# Designing a minibinder for a DUF1617 family protein

Target, a DUF1617 family protein: MRMKNEEVQHFANFLMTFELKGRESRMRTRFVKLLAERIELVGEEHKELLRQFARFNENGEPIVVEIQGQKAYDVPDRAAFNKEYFLLLNEDFVIEENEERKEMLLFIKDVILNCDKTFKGREALEYDRWCDIIEEIKYE

Starting binder: MDFSKYTAEELLEAAQQFPLNSEIREQIADAFFDRVDKEDKDFLDELANVRYPEGDTLILYIKLYIEYKEKKQ

The predicted pose of the binder on its target:
């Protein structure tokens, strides 16, 4: 199965909304840990991109500016930074469908496709995307 | 910060300045989708037809909304 790096955090957040117990909760938590490891990796790569593009003071601290009434790092070439950052966000995260993961991934597919939650707005758009992602789980 | 008073163009500019998953980005997203849900629900149907977006999904959605509003004028 695969998803974009941009999608991983919201997918994890969605899965944590399910009220599960016992083995089902453990299977969901194991899957979310795979997502969390990817989120951490993407976060470190994002920080590295900031170090390449942001301005730093003499103490090695990023210079903070105000943009739209909010504090942000001073990135003089925002367009070049955004180009690299958008490439990072578009990279695929691939979860290999091996025998060890079979029961867990089939459970994730089942819990999403058969959930009794109701969705509107942003959540409905995201749910459609989660269904597309887990439909790639084929084991059989 | 209260993003409920921002125009769609102001939301777009703000979203471009802050990283994915930051608290500020999520506040911008909430304000955007809340506005669409209250004022232009039909636009959500147009978003459902958008193929897999490139880059930053929120930025693309706000850009499409600005175009949608211009066409309705």
């Amino acid at each position: 199965m695969r998803m974009k790096n941009e999608e991983v955090q919201h997918f994890a957040n969605f899965l944590m909304t399910f009220e599960l117990k016992g083995r089902e909760s453990r299977m969901r938590t194991r899957f979310v840990k795979l997502l969390a490891e990817r989120i951490e990796l993407v976060g470190e790569e994002h920080k590295e991109l900031l170090r390449q593009f942001a301005r730093f003071n003499e103490n090695g601290e990023p210079i903070v500016v105000e943009i739209q009434g909010q504090k942000a790092y001073d990135v003089p070439d925002r367009a070049a930074f955004n180009k690299e950052y958008f490439l990072l966000l578009n990279e695929d995260f691939v979860i290999e469908e091996n025998e060890e993961r079979k029961e867990m991934l089939l459970f994730i597919k089942d819990v999403i496709l058969n959930c009794d939650k109701t969705f509107k707005g942003r959540e409905a758009l995201e749910y459609d995307r989660w269904c597309d992602i887990i439909e790639e789980i084929k084991y059989e | 910060m209260d993003f409920s008073k921002y125009t769609a163009e102001e939301l777009l500019e703000a979203a471009q300045q802050f990283p994915l998953n930051s608290e500020i980005r999520e506040q911008i997203a909430d304000a955007f989708f809340d506005r669409v849900d209250k004022e232009d629900k039909d636009f959500l149907d147009e978003l459902a037809n958008v193929r897999y977006p490139e880059g930053d999904t929120l930025i693309l959605y706000i850009k499409l909304y600005i175009e949608y509003k211009e066409k309705k004028q």

All structures and binding effects described here are computed, and none is measured in an experiment.

## Q17H/P53S

Problem: Binder Q17, in helix 1, rests against target I67, and the backbone of loop residue P53 hydrogen-bonds to target K4. What does Q17H/P53S do?

Solution: Predicted binding is stronger, and this variant becomes the parent for further swaps. H17 still meets I67, while S53 only grazes target E6 and N90. The backbone bonds from binder 53 to K4 and binder G55 to N90 disappear, so the contacts don't explain the gain.

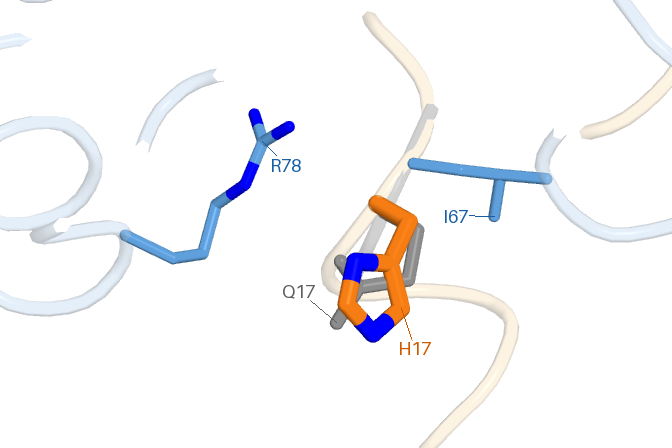
Q17H near target I67 and R78, with the old side chain gray, the new one orange and target residues blue. Dashes in these pictures mark polar contacts in a single prediction; a bond that most other predictions lack is treated as absent in the text.

## L20I/K41P/A48R

Problem: Binder loop residue L20 lies against target E6 and L89, its backbone bonded to target Y85. In helix 3, K41 has no lasting contact and A48 skims target L125. How does L20I/K41P/A48R fare?

Solution: It is predicted to boost binding greatly and becomes the parent. I20 keeps the leucine's contacts, and P41 makes none. R48 lies along L125 and forms a salt bridge with target D128. Arginine's long stem and charged tip suit that pair and plausibly explain the gain, though the swap is not isolated.

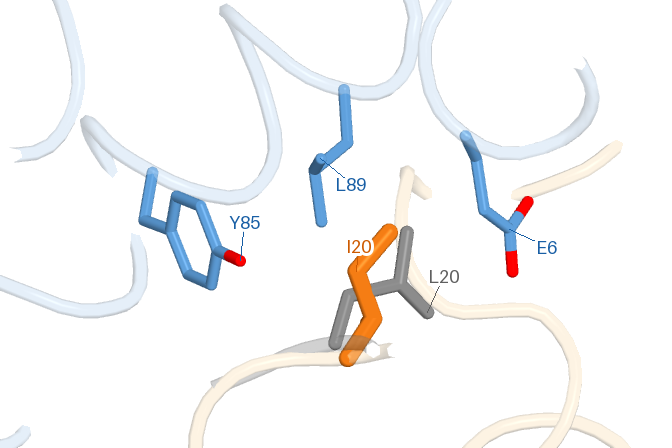
L20I beside target E6, Y85 and L89.

## H17Q/R51K

Problem: Binder H17 touches target I67, and loop residue R51 forms a salt bridge with target D132. What follows from H17Q/R51K?

Solution: Predicted binding is about the same, so the parent stays. Q17 holds the I67 contact, but K51 finds no stable partner, suggesting that the D132 bridge is dispensable.

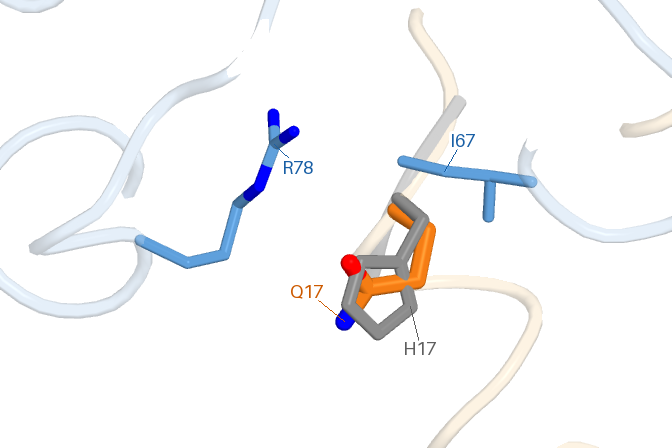
H17Q with target I67 and R78.

## H17Q/D45E/L60T

Problem: Binder H17 sits against target I67, while D45 in helix 3 and L60 in helix 4 make no persistent target contact. Does H17Q/D45E/L60T matter?

Solution: The variant ranks level with the parent, which is kept. Q17 meets I67, and neither E45 nor T60 engages the target, probably why the longer acid and smaller polar residue are tolerated.

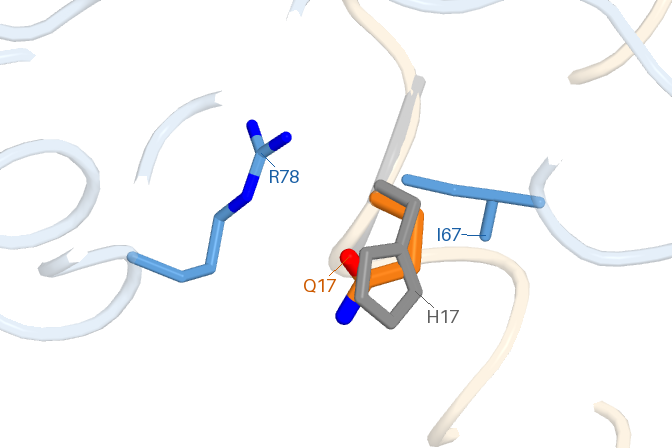
The H17Q swap near target I67 and R78.

## H17Q/R51K/L60T

Problem: H17Q/R51K/L60T alters the binder's contact with target I67, its bridge to target D132 and a noncontacting helix 4 position. What is the result?

Solution: Predicted binding hardly moves, and the parent remains. This time K51 does bridge to D132. Lysine variants rank alike with and without that bridge, so it seems to contribute little.

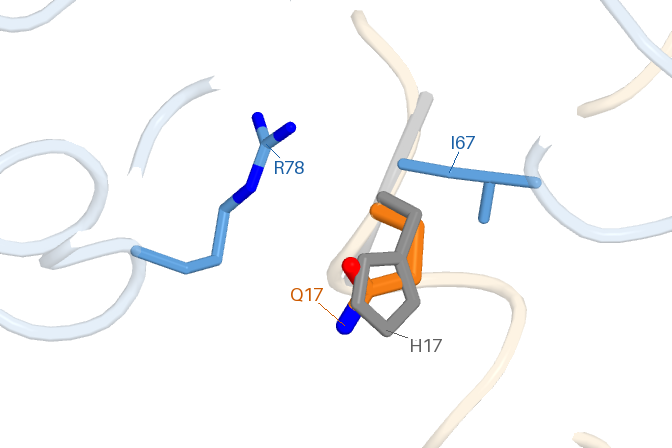
Target I67 and R78 around H17Q.

## H17Q/L60T

Problem: With R51 left in place, what happens when H17Q/L60T replaces the binder histidine beside target I67 and the noncontacting leucine?

Solution: Again the ranking is similar and the parent stays. Either glutamine or histidine covers I67. This hints that P53S mattered more in the first variant, although it is never tried alone.

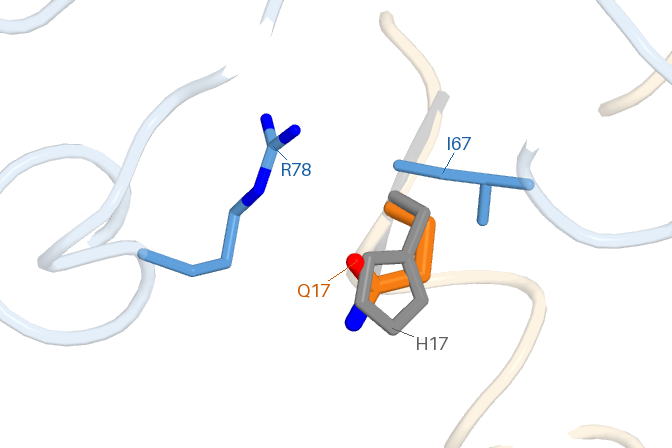
H17Q alongside target I67 and R78.

## F33N/T57A/L58F

Problem: Binder F33, in helix 2, leans on target R122. In helix 4, T57 hydrogen-bonds to target E6 through backbone and side chain, and L58 brushes E6. What does F33N/T57A/L58F do?

Solution: It ranks far worse and is dropped. The model cannot place it reliably, so its contacts are unknown. Losing the ring against R122, losing the threonine hydroxyl and adding bulk at 58 could each contribute.

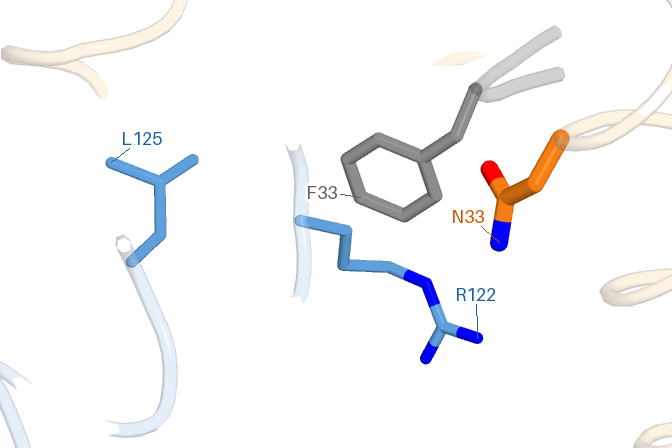
F33N near target R122 and L125.

## Q16E/I20F/N21Q

Problem: The backbone of binder Q16, in helix 1, bonds to target N82. In the following loop, I20 contacts target E6, Y85 and L89, and N21 meets target Q9. How does Q16E/I20F/N21Q compare?

Solution: Predicted binding is much weaker, and the parent stands. F20 spreads over target N82, Y85, F86 and L89, keeping the Y85 backbone bond. However, E16 loses its bond, Q21 leaves Q9 to graze target R78, and binder A14, R48 and D56 each lose a contact. The larger ring may push the binder out of register.

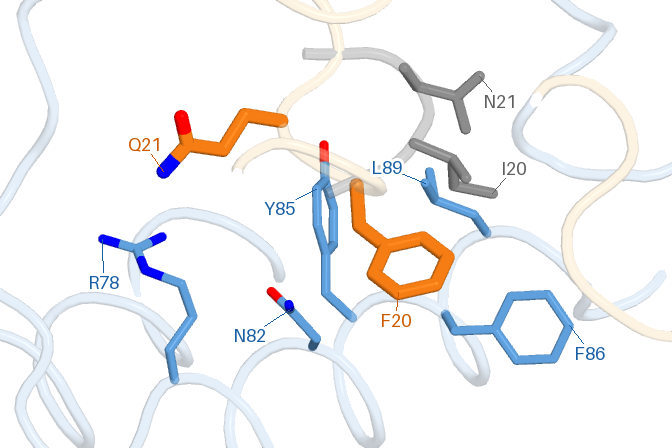
I20F and N21Q with target R78, N82, Y85, F86 and L89, the old binder overlaid on the new pose.

## I20H/F33Q/S53A

Problem: Binder I20 nestles by target E6, Y85 and L89, F33 covers target R122, and S53 skims target E6 and N90. What comes of I20H/F33Q/S53A?

Solution: The swaps are predicted to diminish binding sharply and are discarded. No trustworthy pose emerges. Two hydrophobic contact residues turn polar at once, a plausible cause, though blame cannot be divided.

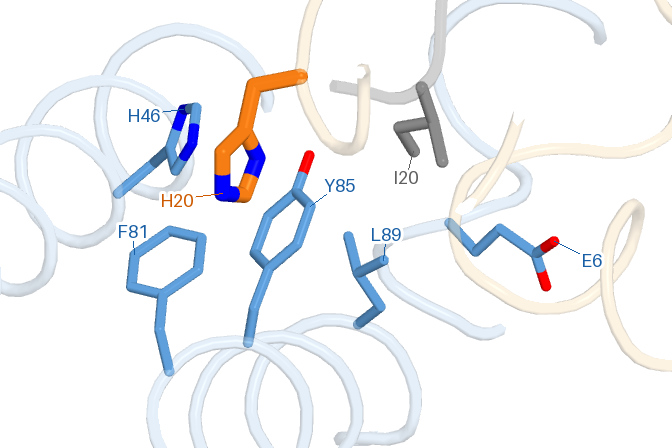
I20H with target E6, H46, F81, Y85 and L89, the variant overlaid on the parent's pose.

## Q27K/Y68R

Problem: Binder Q27 in helix 2 and Y68 in helix 4 lack regular target contacts. What does adding positive charge through Q27K/Y68R do?

Solution: Predicted binding is essentially unchanged, so the parent is retained. Neither new side chain engages the target, and charge without a partner appears to add little.

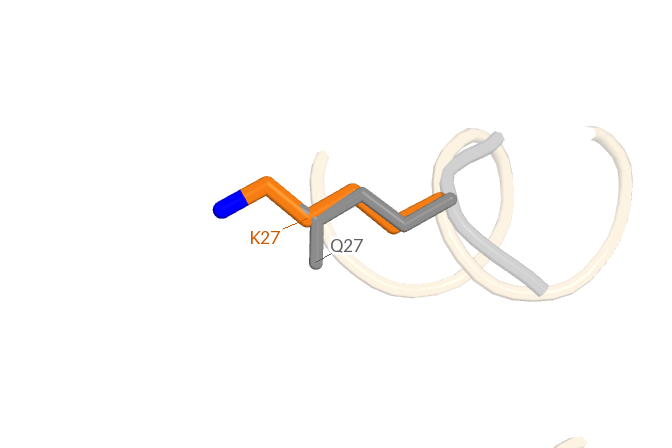
Q27K, with no target residue close enough to draw.

## I24Q/S53H

Problem: Binder I24, in helix 2, presses against target Q70, while S53 lightly touches target E6 and N90. Where does I24Q/S53H rank?

Solution: It ranks worse and is set aside. Q24 only just reaches Q70, H53 grazes target K4 and N90, and binder A14 loses target Q68. A flexible amide may support the target's 67–70 stretch less well than isoleucine does, but H53 could share responsibility.

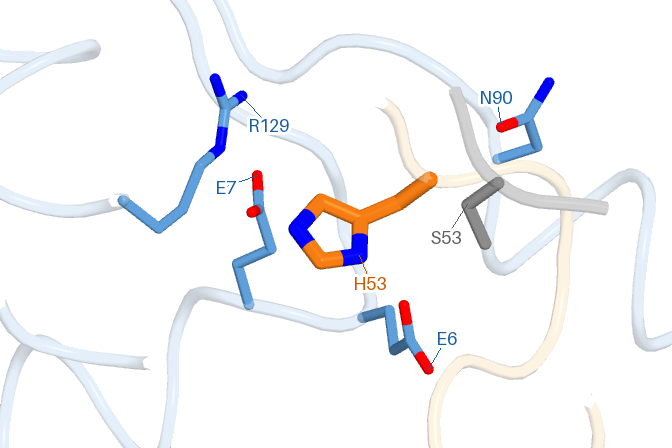
S53H among target E6, E7, N90 and R129.

## P19E/N21F/D56E

Problem: In the binder's loops, P19 meets target H46, N21 meets target Q9, and D56 touches target F86 near the like charge of target E6. What is the effect of P19E/N21F/D56E?

Solution: Predicted binding is far weaker, leaving the parent in place. E19 keeps H46, F21 adds E6 to Q9, and E56 keeps both F86 and the charge conflict. Binder G55 regains its bond to target N90, while A14 loses target Q68. These contacts hardly explain the drop. Perhaps proline's rigidity is missed, or a ring suits the polar E6/Q9 patch poorly.

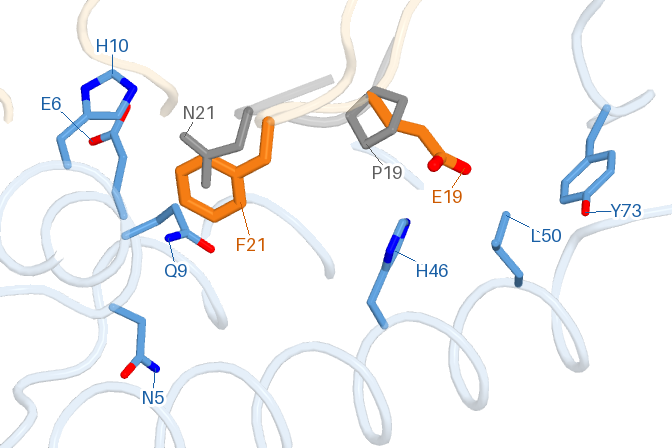
N21F and P19E with target N5, E6, Q9, H10, H46, L50 and Y73.

## F33L/L47Y

Problem: Binder F33 lies against target R122, and L47, in helix 3, against target L125. How does F33L/L47Y fare?

Solution: It ranks much worse, has no dependable placement and is not kept. Leucine is hydrophobic but lacks the flat aromatic face that can pair with arginine. Tyrosine may also crowd L125.

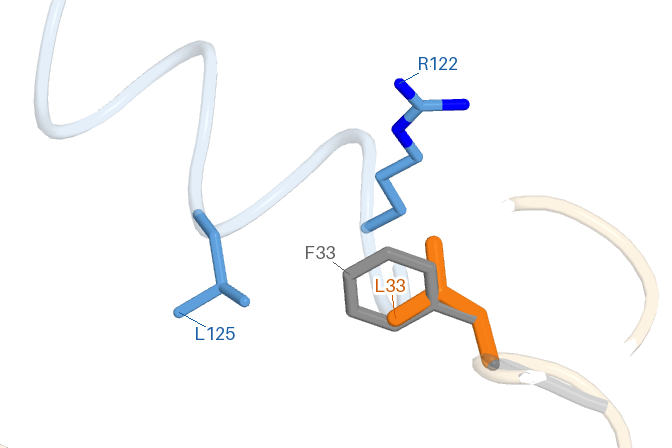
F33L with target R122 and L125, the variant overlaid on the parent's pose.

## N21F/E26F/T57L

Problem: Binder N21 touches target Q9, and T57 bonds to target E6. E26, in helix 2, hydrogen-bonds to target H10 and forms a salt bridge with target R122. What does N21F/E26F/T57L do?

Solution: Predicted binding falls steeply, and the parent stays. The binding geometry is uncertain, but none of these hydrophobic side chains can supply the hydrogen bonds or charge this polar surface probably needs.

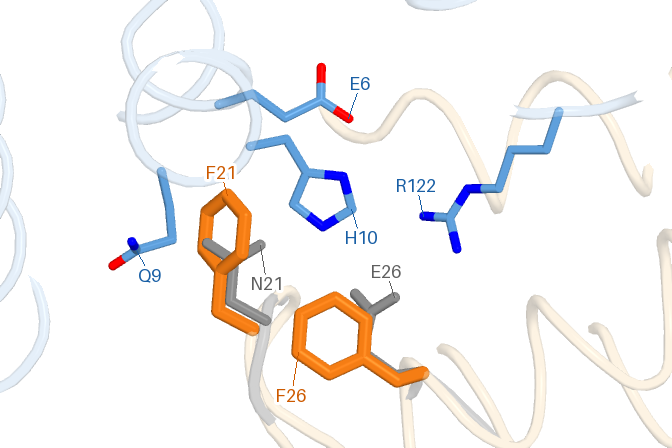
N21F and E26F with target E6, Q9, H10 and R122, the variant overlaid on the parent's pose.

## E54L/G55L

Problem: Binder loop residue E54 brushes target F86, and G55 skims target E6, F86, L89 and N90. What happens with E54L/G55L?

Solution: The variant ranks far worse and is dropped, with no reliable pose to inspect. Glycine fits tight spaces and permits unusual backbone angles, so leucine may clash or distort the loop. E54L could also contribute.

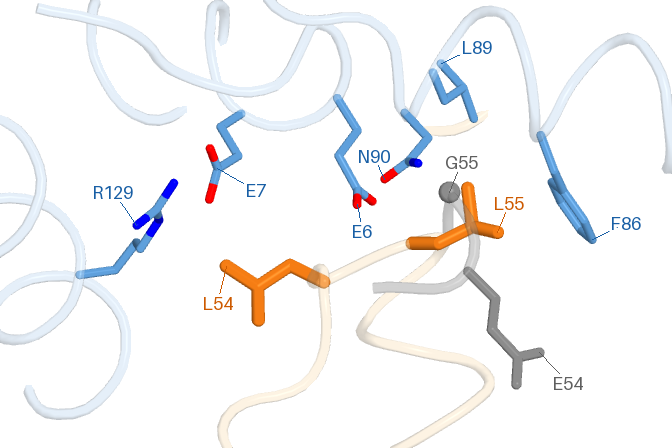
G55L and E54L near target E6, E7, F86, L89, N90 and R129.

## I20D/T57Q

Problem: Binder I20 contacts target E6, Y85 and L89, and T57 hydrogen-bonds to E6. How does I20D/T57Q compare?

Solution: Predicted binding is weaker, so the parent holds. D20 moves to target H46, F81 and Y85, hydrogen-bonding to H46, while Q57 merely grazes E6. Binder P19 shifts from H46 to target N82 and F86, and N21 loses target Q9. The new bond apparently cannot repay the lost grip on E6 and L89.

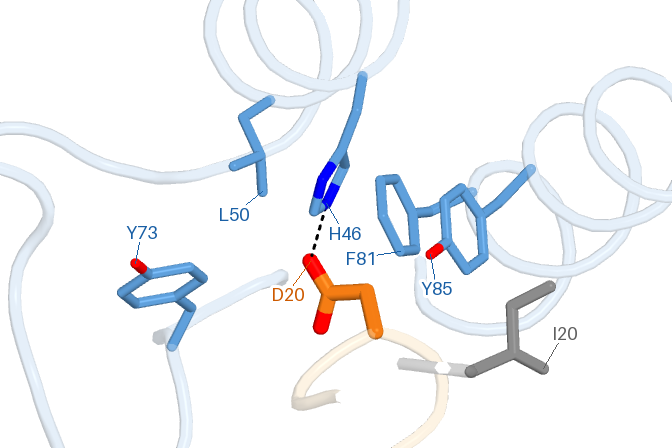
I20D with target H46, L50, Y73, F81 and Y85, the old binder overlaid on the new pose.

## I24G/F33L

Problem: In binder helix 2, I24 supports target Q70 and F33 meets target R122. What follows from I24G/F33L?

Solution: It is predicted to diminish binding greatly and is discarded. The model settles on no credible pose. Glycine removes a contacting side chain and may loosen the helix, while the ring at 33 is again missing.

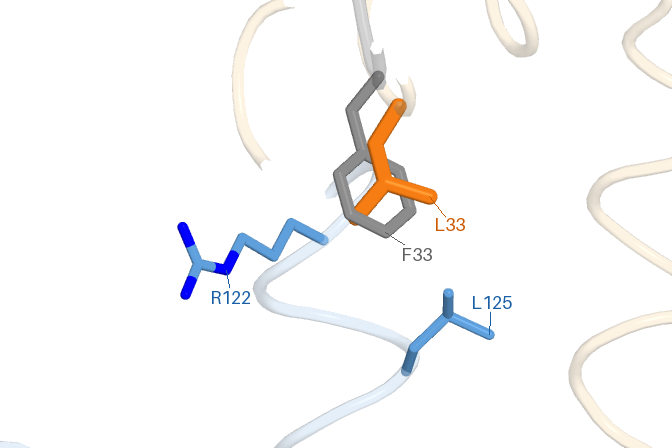
F33L beside target R122 and L125.

## A29S/F33R/L58W

Problem: Binder A29, in helix 2, grazes target R122, F33 rests on it, and L58 skims target E6. What does A29S/F33R/L58W do?

Solution: It ranks far worse, cannot be positioned with confidence and is not adopted. R33 would put positive charge beside R122, and tryptophan may be too large at 58.

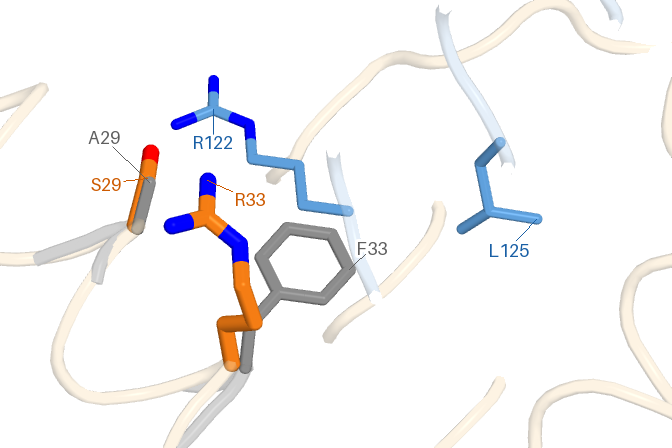
F33R and A29S with target R122 and L125, the variant overlaid on the parent's pose.

## F18I/E54F/L58Y

Problem: Binder loop residue F18 lies against target Q70, while E54 and L58 lightly touch target F86 and E6, respectively. How does F18I/E54F/L58Y fare?

Solution: Predicted binding is much weaker, and the parent remains. With the pose unresolved, causes are tentative: isoleucine offers Q70 less surface, and the new rings may crowd the loop and the start of helix 4.

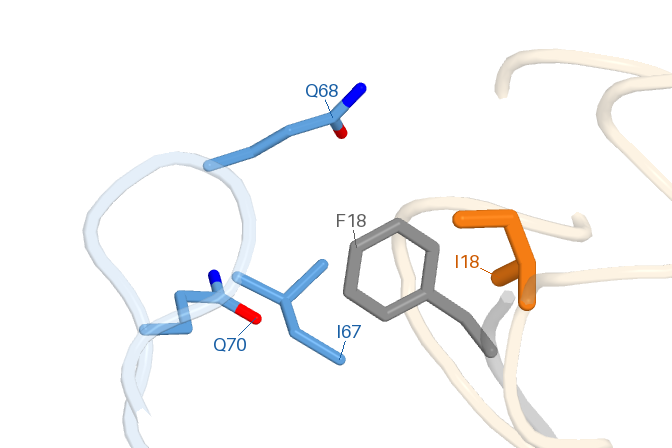
F18I near target I67, Q68 and Q70.

## The resulting design

The best design carries Q17H/L20I/K41P/A48R/P53S. It ranks far better than the start, and its interface is predicted with confidence.

Its sequence: MDFSKYTAEELLEAAQHFPINSEIREQIADAFFDRVDKEDPDFLDELRNVRYSEGDTLILYIKLYIEYKEKKQ

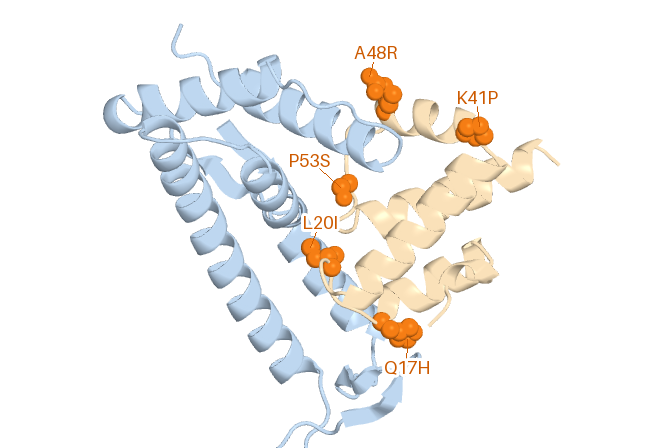
The final complex, with the target pale blue, the binder pale orange and side chains that differ from the start as orange spheres.

## What this target wants

No swap is tested alone, so these preferences are inferences. The predictions favor an aliphatic residue such as isoleucine at binder 20, against target E6 and L89, and arginine at 48, spanning target L125 and D128. They favor keeping phenylalanine at 33 against target R122, since every variant replacing it ranks far worse.

Around the target's polar E6, Q9, H10 and R122, the predictions favor the binder's polar N21, E26 and T57. They also favor retaining binder F18 and I24 against target Q70, P19 against H46, L47 against L125, and a compact glycine at 55. Binder positions 17, 27, 45, 51, 60 and 68 tolerate the swaps tried.

The predictions argue against aromatic or charged residues at binder 20, rings at 21 or 58, large hydrophobic residues at 54 and 55, and trading away the hydrogen bonds to target E6.